# Minibinder design against a Psychrobacter RsiV family protein

The binder covered a largely hydrophobic surface of the Psychrobacter RsiV family protein, where helices lay beside an exposed strand edge and charged residues lined the rim. All structures and changes in binding described here were computed, and none was measured.

Target sequence, possibly a single domain: MLQSGKKPQVKALIYNAYKDWVKTVDKDVKNYEKNWPFTLSDNVTLTDKGIDIRYQHYAIAPYVYGMPVLSIPYDKLVGIIQPRFIPK

Starting minibinder, 69 residues: GDLTITVNQPIDDEDALLTLLILIADVAAIILASGGGKKSSAEIRELFEAALSLFREYIEKKKKKKHHH

Predicted complex (target, then binder):
């Protein structure tokens, strides 16, 4: 299986988590994104339920929102990589 | 939760970061195939640490190739 086809899907999953996080702090996601564009962070933490991606100050939000954390459950991550192997 | 592993490897290449996340997904698939919670936190930690060790080797080899050019 070609790995290149899965990388854009994983990035899109993280982007969706970013949009969901933005919805908790702003009602206009598209306008927010103009000022604070989505980017990937290498601050990855593995938990028993999923991965947590933590951002430094100013990466995707102004300082007052702290250090945002995007949480992606393993079942969503696995569903993109192995679609026929999706947990019930 | 019971499990927390912080990836302390700096990753300045988007392609490498996405490679890491795919590797994590492969390990997660093994864990989920085991019936989700049949494995102890120590067993899950060992699986992820092995995957991270492979990823760190990948990054080191990539850096050596850049220095040989």
């Amino acid at each position: 299986m070609l790995q290149s086809g899965k990388k854009p899907q994983v990035k899109a999953l993280i982007y969706n988590a970013y949009k969901d996080w933005v919805k908790t702090v702003d009602k206009d996601v598209k306008n927010y994104e103009k000022n604070w564009p989505f980017t990937l962070s290498d601050n990855v933490t593995l938990t028993d339920k999923g991965i947590d991606i933590r951002y430094q100050h100013y990466a995707i939000a102004p300082y007052v929102y702290g250090m945002p954390v995007l949480s992606i459950p393993y079942d969503k991550l696995v569903g993109i990589i192995q679609p026929r192997f999706i947990p019930k | 939760g019971d499990l927390t592993i912080t990836v302390n490897q700096p990753i300045d290449d988007e392609d490498a970061l996405l490679t890491l996340l795919i590797l994590i997904a492969d390990v997660a698939a093994i864990i989920l195939a085991s019936g989700g919670g049949k494995k102890s936190s120590a067993e899950i930690r060992e699986l992820f640490e092995a995957a991270l060790s492979l990823f760190r080797e990948y990054i080191e080899k990539k850096k050596k190739k850049k220095h040989h050019h």

The binder's opening loop paired with the backbone of target Val44 and Leu46. Its first helix ran from target Lys7, Lys11 and Leu40 to Tyr74 and Val78, and its second helix contributed Phe48. Each step mutated the working design, meaning the best design so far.

Step 1. The mutations p.Ile5Trp and p.Leu32Asn replaced a loop residue paired with target Leu46 and a first-helix residue resting on target Val78. The variant was predicted to perform worse than the starting design and was dropped. Trp5 kept the pairing, while Asn32 only grazed target Val78 and Phe85. Giving up a contact without a useful replacement may have hurt, although the tryptophan could also have contributed.

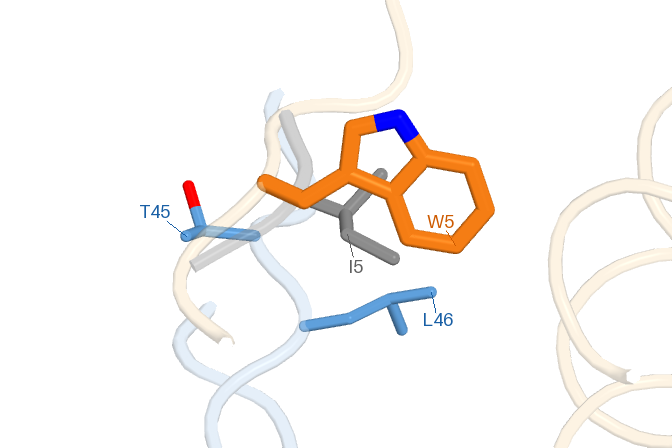
The p.Ile5Trp site, with the old side chain gray, the new one orange, and target Thr45 and Leu46 blue. In every panel, a dashed line is a polar contact in that particular model; only those that persist from model to model count as bonds in the text.

Step 2. In the loop, p.Asp2Pro replaced an aspartate whose backbone hydrogen-bonded to target Asp48, while p.Ala16Asp altered a first-helix position without steady target contact. The modelled complex strengthened, and both mutations were carried forward. Pro2 only brushed target Asp48, and binder Asp16 found no partner. Relief of repulsion between binder Asp2 and target Asp48 was a plausible reason, though neither mutation was tested alone.

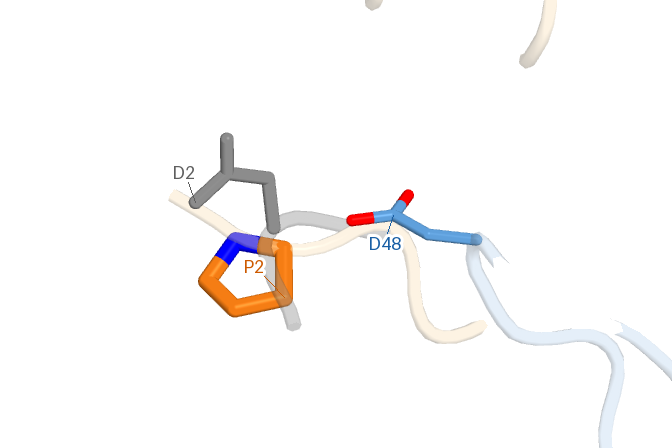
The p.Asp2Pro site beside target Asp48.

Step 3. In the first helix, p.Asp26Glu changed a residue that skimmed target Leu2 and Ile81, and p.Leu32Lys replaced the leucine on target Val78. This binder was predicted to grip better and became the working design. Glu26 hydrogen-bonded to the backbone of target Gln3, and Lys32 formed a salt bridge with target Asp75. Both long side chains apparently reached polar partners that Asp26 and the earlier Asn32 could not.

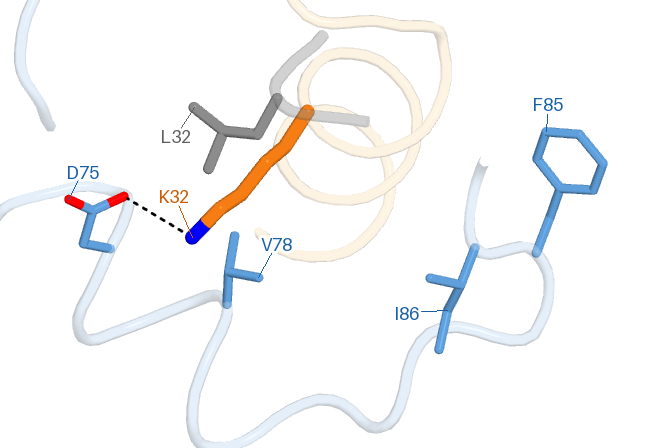
The p.Leu32Lys site with target Asp75, Val78, Phe85 and Ile86.

Step 4. The mutation p.Leu3Phe changed a loop residue lying against target Thr47 and Asp48, and p.Leu21Ile a first-helix residue on target Val10 and Val44. Predicted performance fell below that of the working design, which was retained. Phe3 added target Leu46 but lost the backbone hydrogen bond to Asp48, while Ile21 exchanged target Val10 for Ile14. Binder Ile5, Ile11 and Asp15 lost packing, suggesting a disturbance beyond the mutated sites.

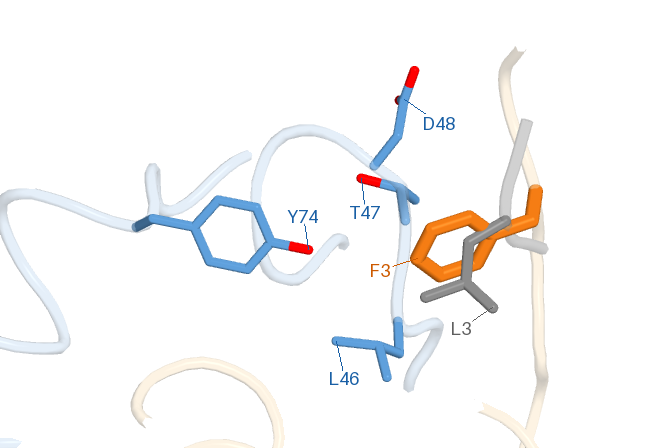
The p.Leu3Phe site with target Leu46, Thr47, Asp48 and Tyr74.

Step 5. Here p.Leu3Phe, again replacing the leucine on target Thr47 and Asp48, accompanied p.Val27Ala at a first-helix position lacking steady contact. The modelled complex held about as before, and neither mutation was kept. Phe3 lay against the same residues without the hydrogen bond, and Ala27 remained clear of the target. The phenylalanine thus seemed tolerable, pointing to p.Leu21Ile as the likelier liability in step 4.

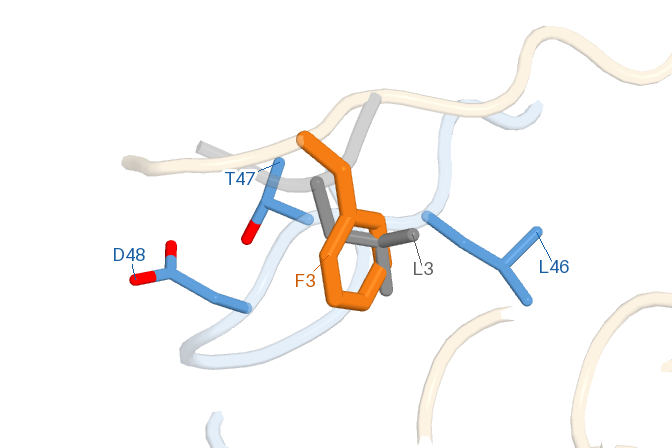
The p.Leu3Phe site with target Leu46, Thr47 and Asp48.

Step 6. The mutations p.Val27Ala and p.Lys65Glu changed a residue in each helix, neither in steady contact with the target. The predicted grip was about the same, and the working design stood. The replacements also stayed out of the interface, which probably explained the indifference.

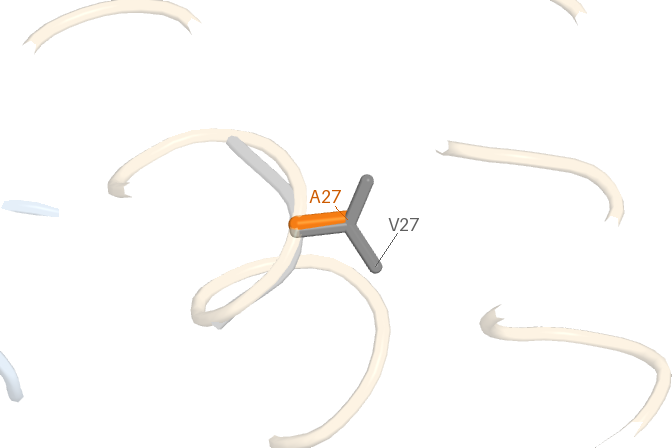
The p.Val27Ala site, with no target residue near enough to draw.

Step 7. In the first helix, p.Ala28Met enlarged a residue against target Tyr74, and p.Ala33Ile one that grazed target Ile86 and Pro87. The variant was predicted to perform worse than the working design and was discarded. Met28 contacted target Tyr74 and Val78, while Ile33 brushed target Phe85. The added bulk may have kept the helix from seating closely, but the contacts gave no clear explanation.

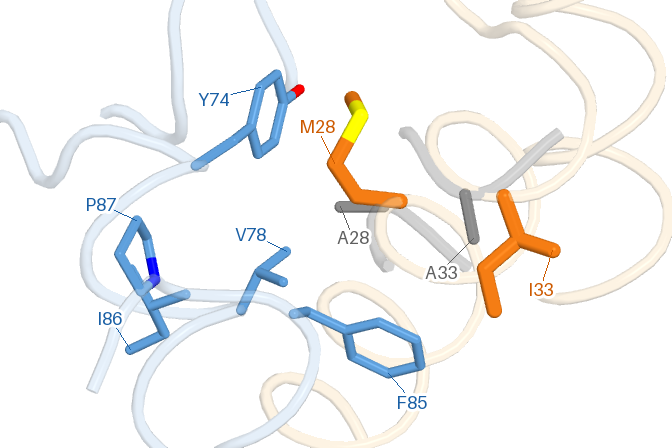
The p.Ala28Met and p.Ala33Ile sites with target Tyr74, Val78, Phe85, Ile86 and Pro87.

Step 8. The first-helix mutations p.Leu21Val and p.Leu23Phe replaced one leucine on target Val10 and Val44 and another on target Leu2. The computed complex was about as stable as before, so neither was adopted. Val21 met target Val10, Ile51 and Leu77, and Phe23 stayed on target Leu2. Binder Asp15 lost its salt bridge to target Lys7, suggesting that the bridge was dispensable or that new packing compensated.

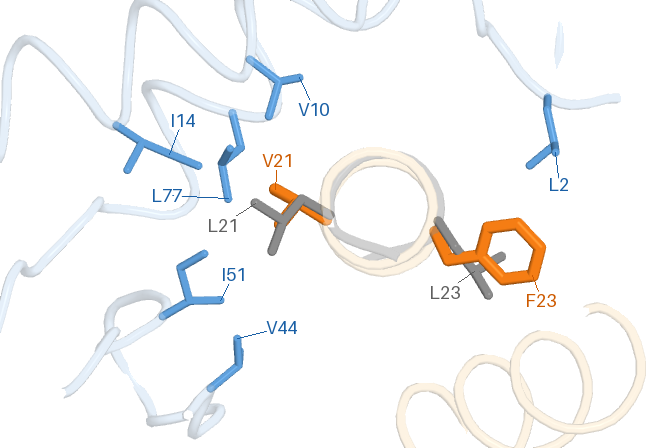
The p.Leu21Val and p.Leu23Phe sites with target Leu2, Val10, Val44, Ile51 and Leu77.

Step 9. The mutation p.Pro2Phe replaced the loop proline near target Asp48, and p.Ile22Ser a first-helix residue nestled among target Gln3, Lys6, Lys7, Val10 and Ile81. This binder was predicted to grip far worse and was dropped. Phe2 remained marginal, while Ser22 only skimmed target Lys7 and Val10. A small polar side chain probably left the isoleucine's space unfilled, although losing the proline may also have mattered.

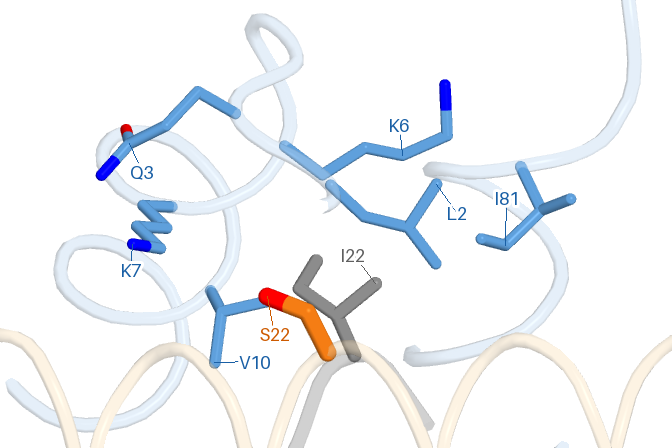
The p.Ile22Ser site with target Gln3, Lys6, Lys7, Val10 and Ile81.

Step 10. In the loop, p.Ile11Val shortened a residue on target Asp42, while p.Phe48Trp enlarged the second-helix ring against target Leu46 and Tyr74. Predicted performance was far worse than that of the working design, which stood. Both replacements kept their partners, but binder Leu3 lost target Thr47. The larger ring may have fitted poorly, though the contacts did not explain so large a drop.

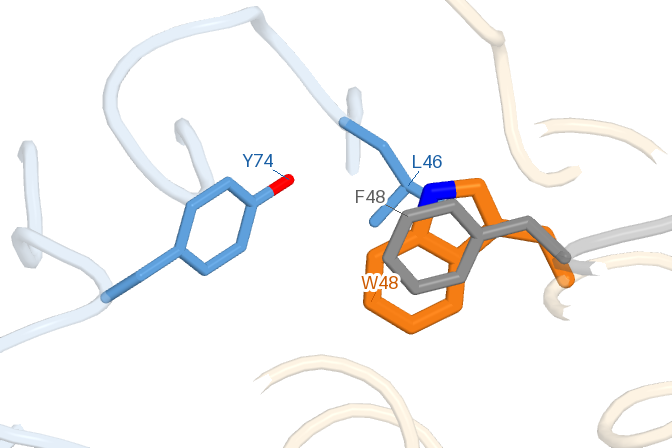
The p.Phe48Trp site with target Leu46 and Tyr74.

Step 11. In the first helix, p.Glu14Asp shortened a residue that touched target Leu40 and formed a salt bridge with target Lys11, and p.Ile24Leu reshaped one on target Leu46 and Ile51. The modelled complex weakened, and both were discarded. Leu24 kept its partners, whereas Asp14 retained only target Leu40. Aspartate, one carbon shorter than glutamate, probably could not reach the lysine.

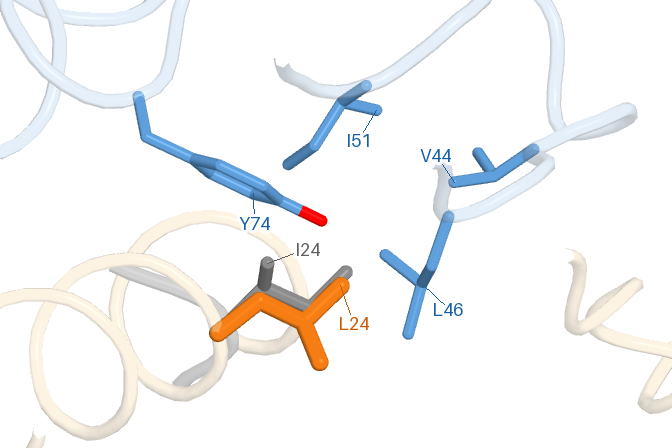
The p.Ile24Leu site with target Val44, Leu46, Ile51 and Tyr74.

Step 12. The mutation p.Leu17Phe changed a first-helix residue on target Leu40 and Asp42, and p.Ile22Pro replaced the isoleucine between the target's N-terminal region and Ile81. The predicted grip was far worse, and the pair was rejected. The binder could not be placed reliably, leaving its contacts unknown. Proline lacks the backbone amide hydrogen a helix needs, making it the likelier culprit.

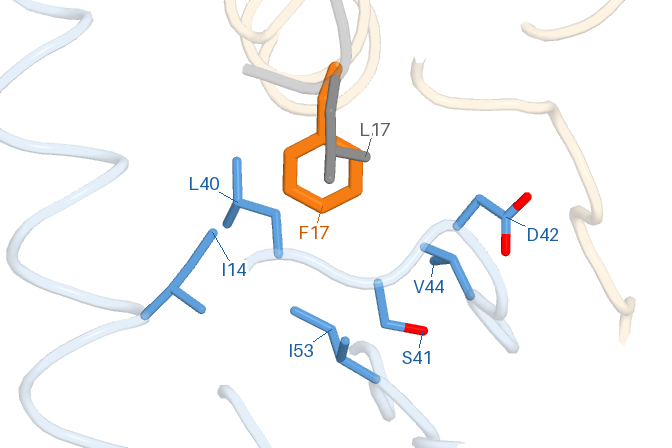
The p.Leu17Phe site with target Ile14, Leu40, Asp42 and Val44.

Step 13. The mutation p.Gln9Arg altered a loop residue that grazed target Asp42, and p.Ile22Tyr replaced the isoleucine on target Gln3, Lys6, Lys7, Val10 and Ile81. The variant was predicted to perform on par with the working design and was not adopted. Arg9 formed a salt bridge with target Asp42, and Tyr22 lay against target Leu2, Lys6, Val10, Ile80 and Ile81. A large ring apparently filled the space that serine had not, although the new bridge could have masked a cost.

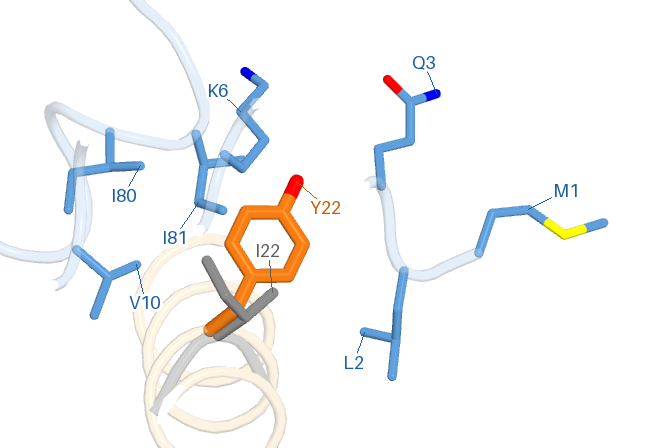
The p.Ile22Tyr site with target Leu2, Lys6, Val10, Ile80 and Ile81.

Step 14. In the first helix, p.Leu18Ile changed a residue on target Lys7, Lys11 and Leu40, and p.Ala25Ile one against target Leu77 and Ile81. The computed complex weakened greatly, and neither was kept. Both isoleucines retained those partners and added target Val10, but binder Leu3 and Ile5 lost their packing along target residues 46 to 48. Extra bulk beneath the helix may have displaced the loop.

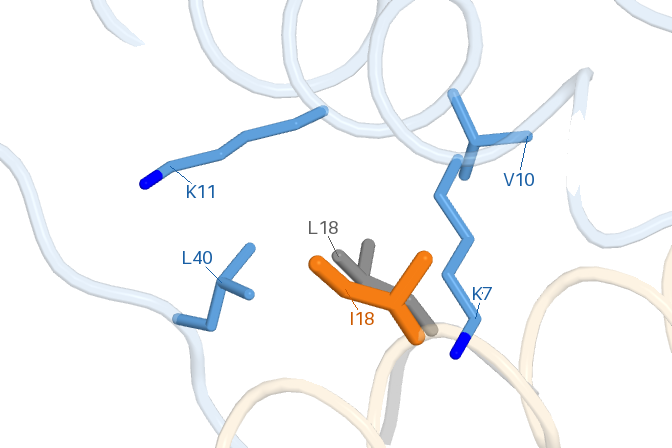
The p.Leu18Ile site with target Lys7, Val10, Lys11 and Leu40.

Step 15. The first-helix mutations p.Asp15Tyr and p.Ala29Leu replaced the salt-bridge partner of target Lys7 and an alanine on target Val78. This binder was expected to grip far worse and was set aside. Tyr15 touched the lysine without a charge pair, and Leu29 spread across target Tyr74, Leu77, Val78, Ile81 and Pro83. The binder shifted and its loop paired with the target strand in a different register, possibly because the leucine did not fit the original arrangement.

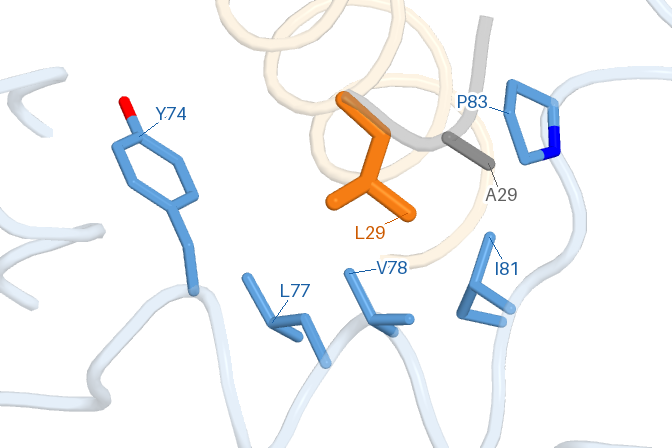
The p.Ala29Leu site with target Tyr74, Leu77, Val78, Ile81 and Pro83.

Step 16. In the same helix, p.Leu18Trp replaced the leucine on target Lys7, Lys11 and Leu40, and p.Ala28Arg the alanine on target Tyr74. Predicted performance fell far below that of the working design, which was retained. No dependable bound arrangement emerged. Crowding was a reasonable inference at either site, consistent with the earlier decline when Met28 was present.

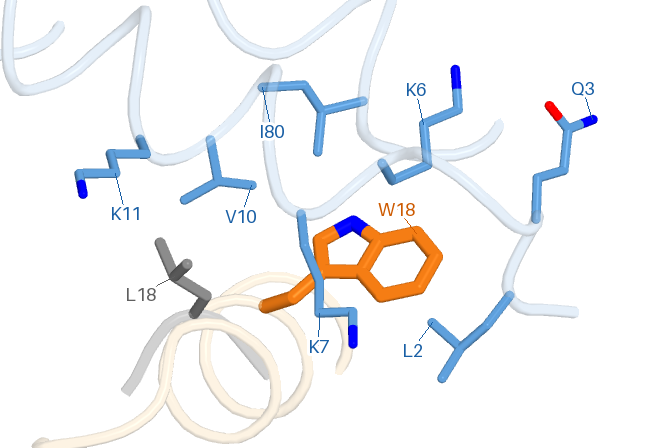
The p.Leu18Trp site with target Lys6, Lys7, Val10 and Lys11.

Step 17. The mutations p.Leu23Arg and p.Ala33Val changed first-helix residues, the former resting on target Leu2 and the latter skimming target Ile86 and Pro87. The modelled complex held about as before, and neither was carried forward. Neither new side chain made steady target contact, suggesting that these peripheral positions contributed little.

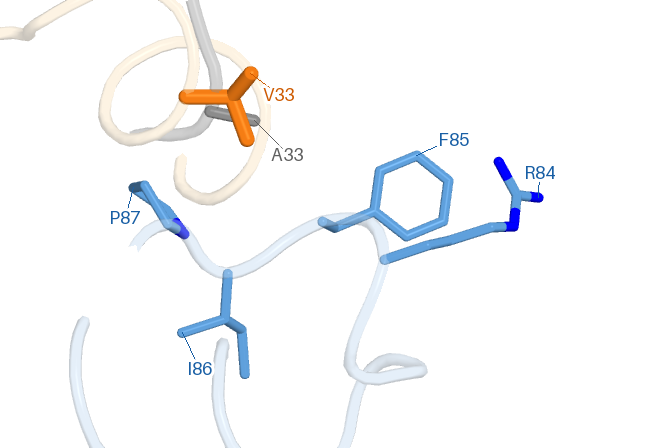
The p.Ala33Val site with target Arg84, Phe85, Ile86 and Pro87.

Step 18. The mutation p.Asp15Glu lengthened the first-helix acid paired with target Lys7, and p.Phe48Asn replaced the second-helix ring on target Leu46 and Tyr74. The predicted grip was far worse, and both were dropped. Glu15 preserved the salt bridge, but Asn48 made no steady contact, and binder Leu3 came away from target Thr47 and Asp48. Losing the aromatic cover over a hydrophobic patch seemed the likelier cause.

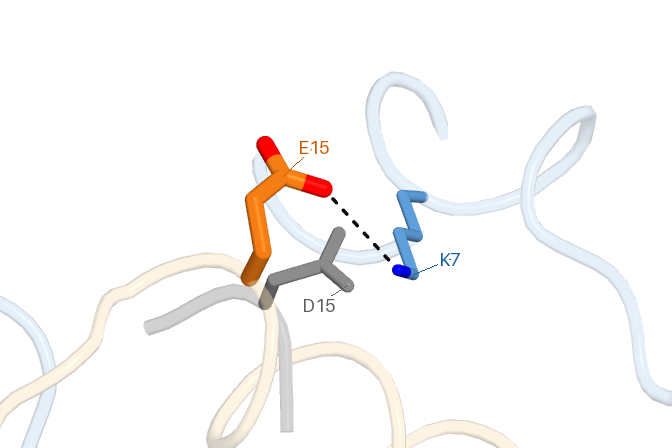
The p.Asp15Glu site beside target Lys7.

The best design overall came from step 3 and carried p.Asp2Pro, p.Ala16Asp, p.Asp26Glu and p.Leu32Lys. It was predicted to bind better than the start, with a confidently modelled interface.

Final sequence: GPLTITVNQPIDDEDDLLTLLILIAEVAAIIKASGGGKKSSAEIRELFEAALSLFREYIEKKKKKKHHH

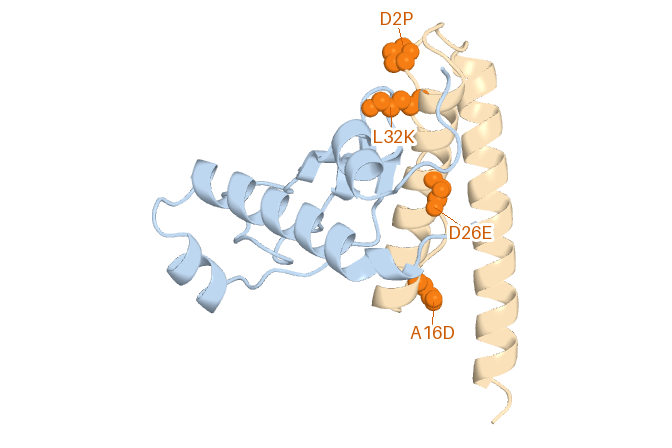
The final complex, with the target pale blue, the binder pale orange, and side chains differing from the start as orange spheres.

The predictions favored a binder whose loop paired with the target strand through Ile5 and Val7, flanked by Leu3 and Ile11, and whose first helix presented a hydrophobic face of Leu17, Leu18, Leu21, Ile22 and Ile24. Binder position 22 appeared to need a sizeable, largely nonpolar side chain, whereas positions 25, 28 and 29 fared best as alanine. Phenylalanine suited position 48, over target Leu46 and Tyr74.

At the rim, the predictions favored side chains long enough to reach polar partners: binder Glu14 for target Lys11, Glu26 for the backbone of target Gln3, and Lys32 for target Asp75. They disfavored an acid at binder position 2 beside target Asp48, serine or proline at 22, bulk at the close-fitting alanines, and the tested replacements of Leu18 and Phe48. Because mutations always came in pairs, each preference for a single position remained an inference.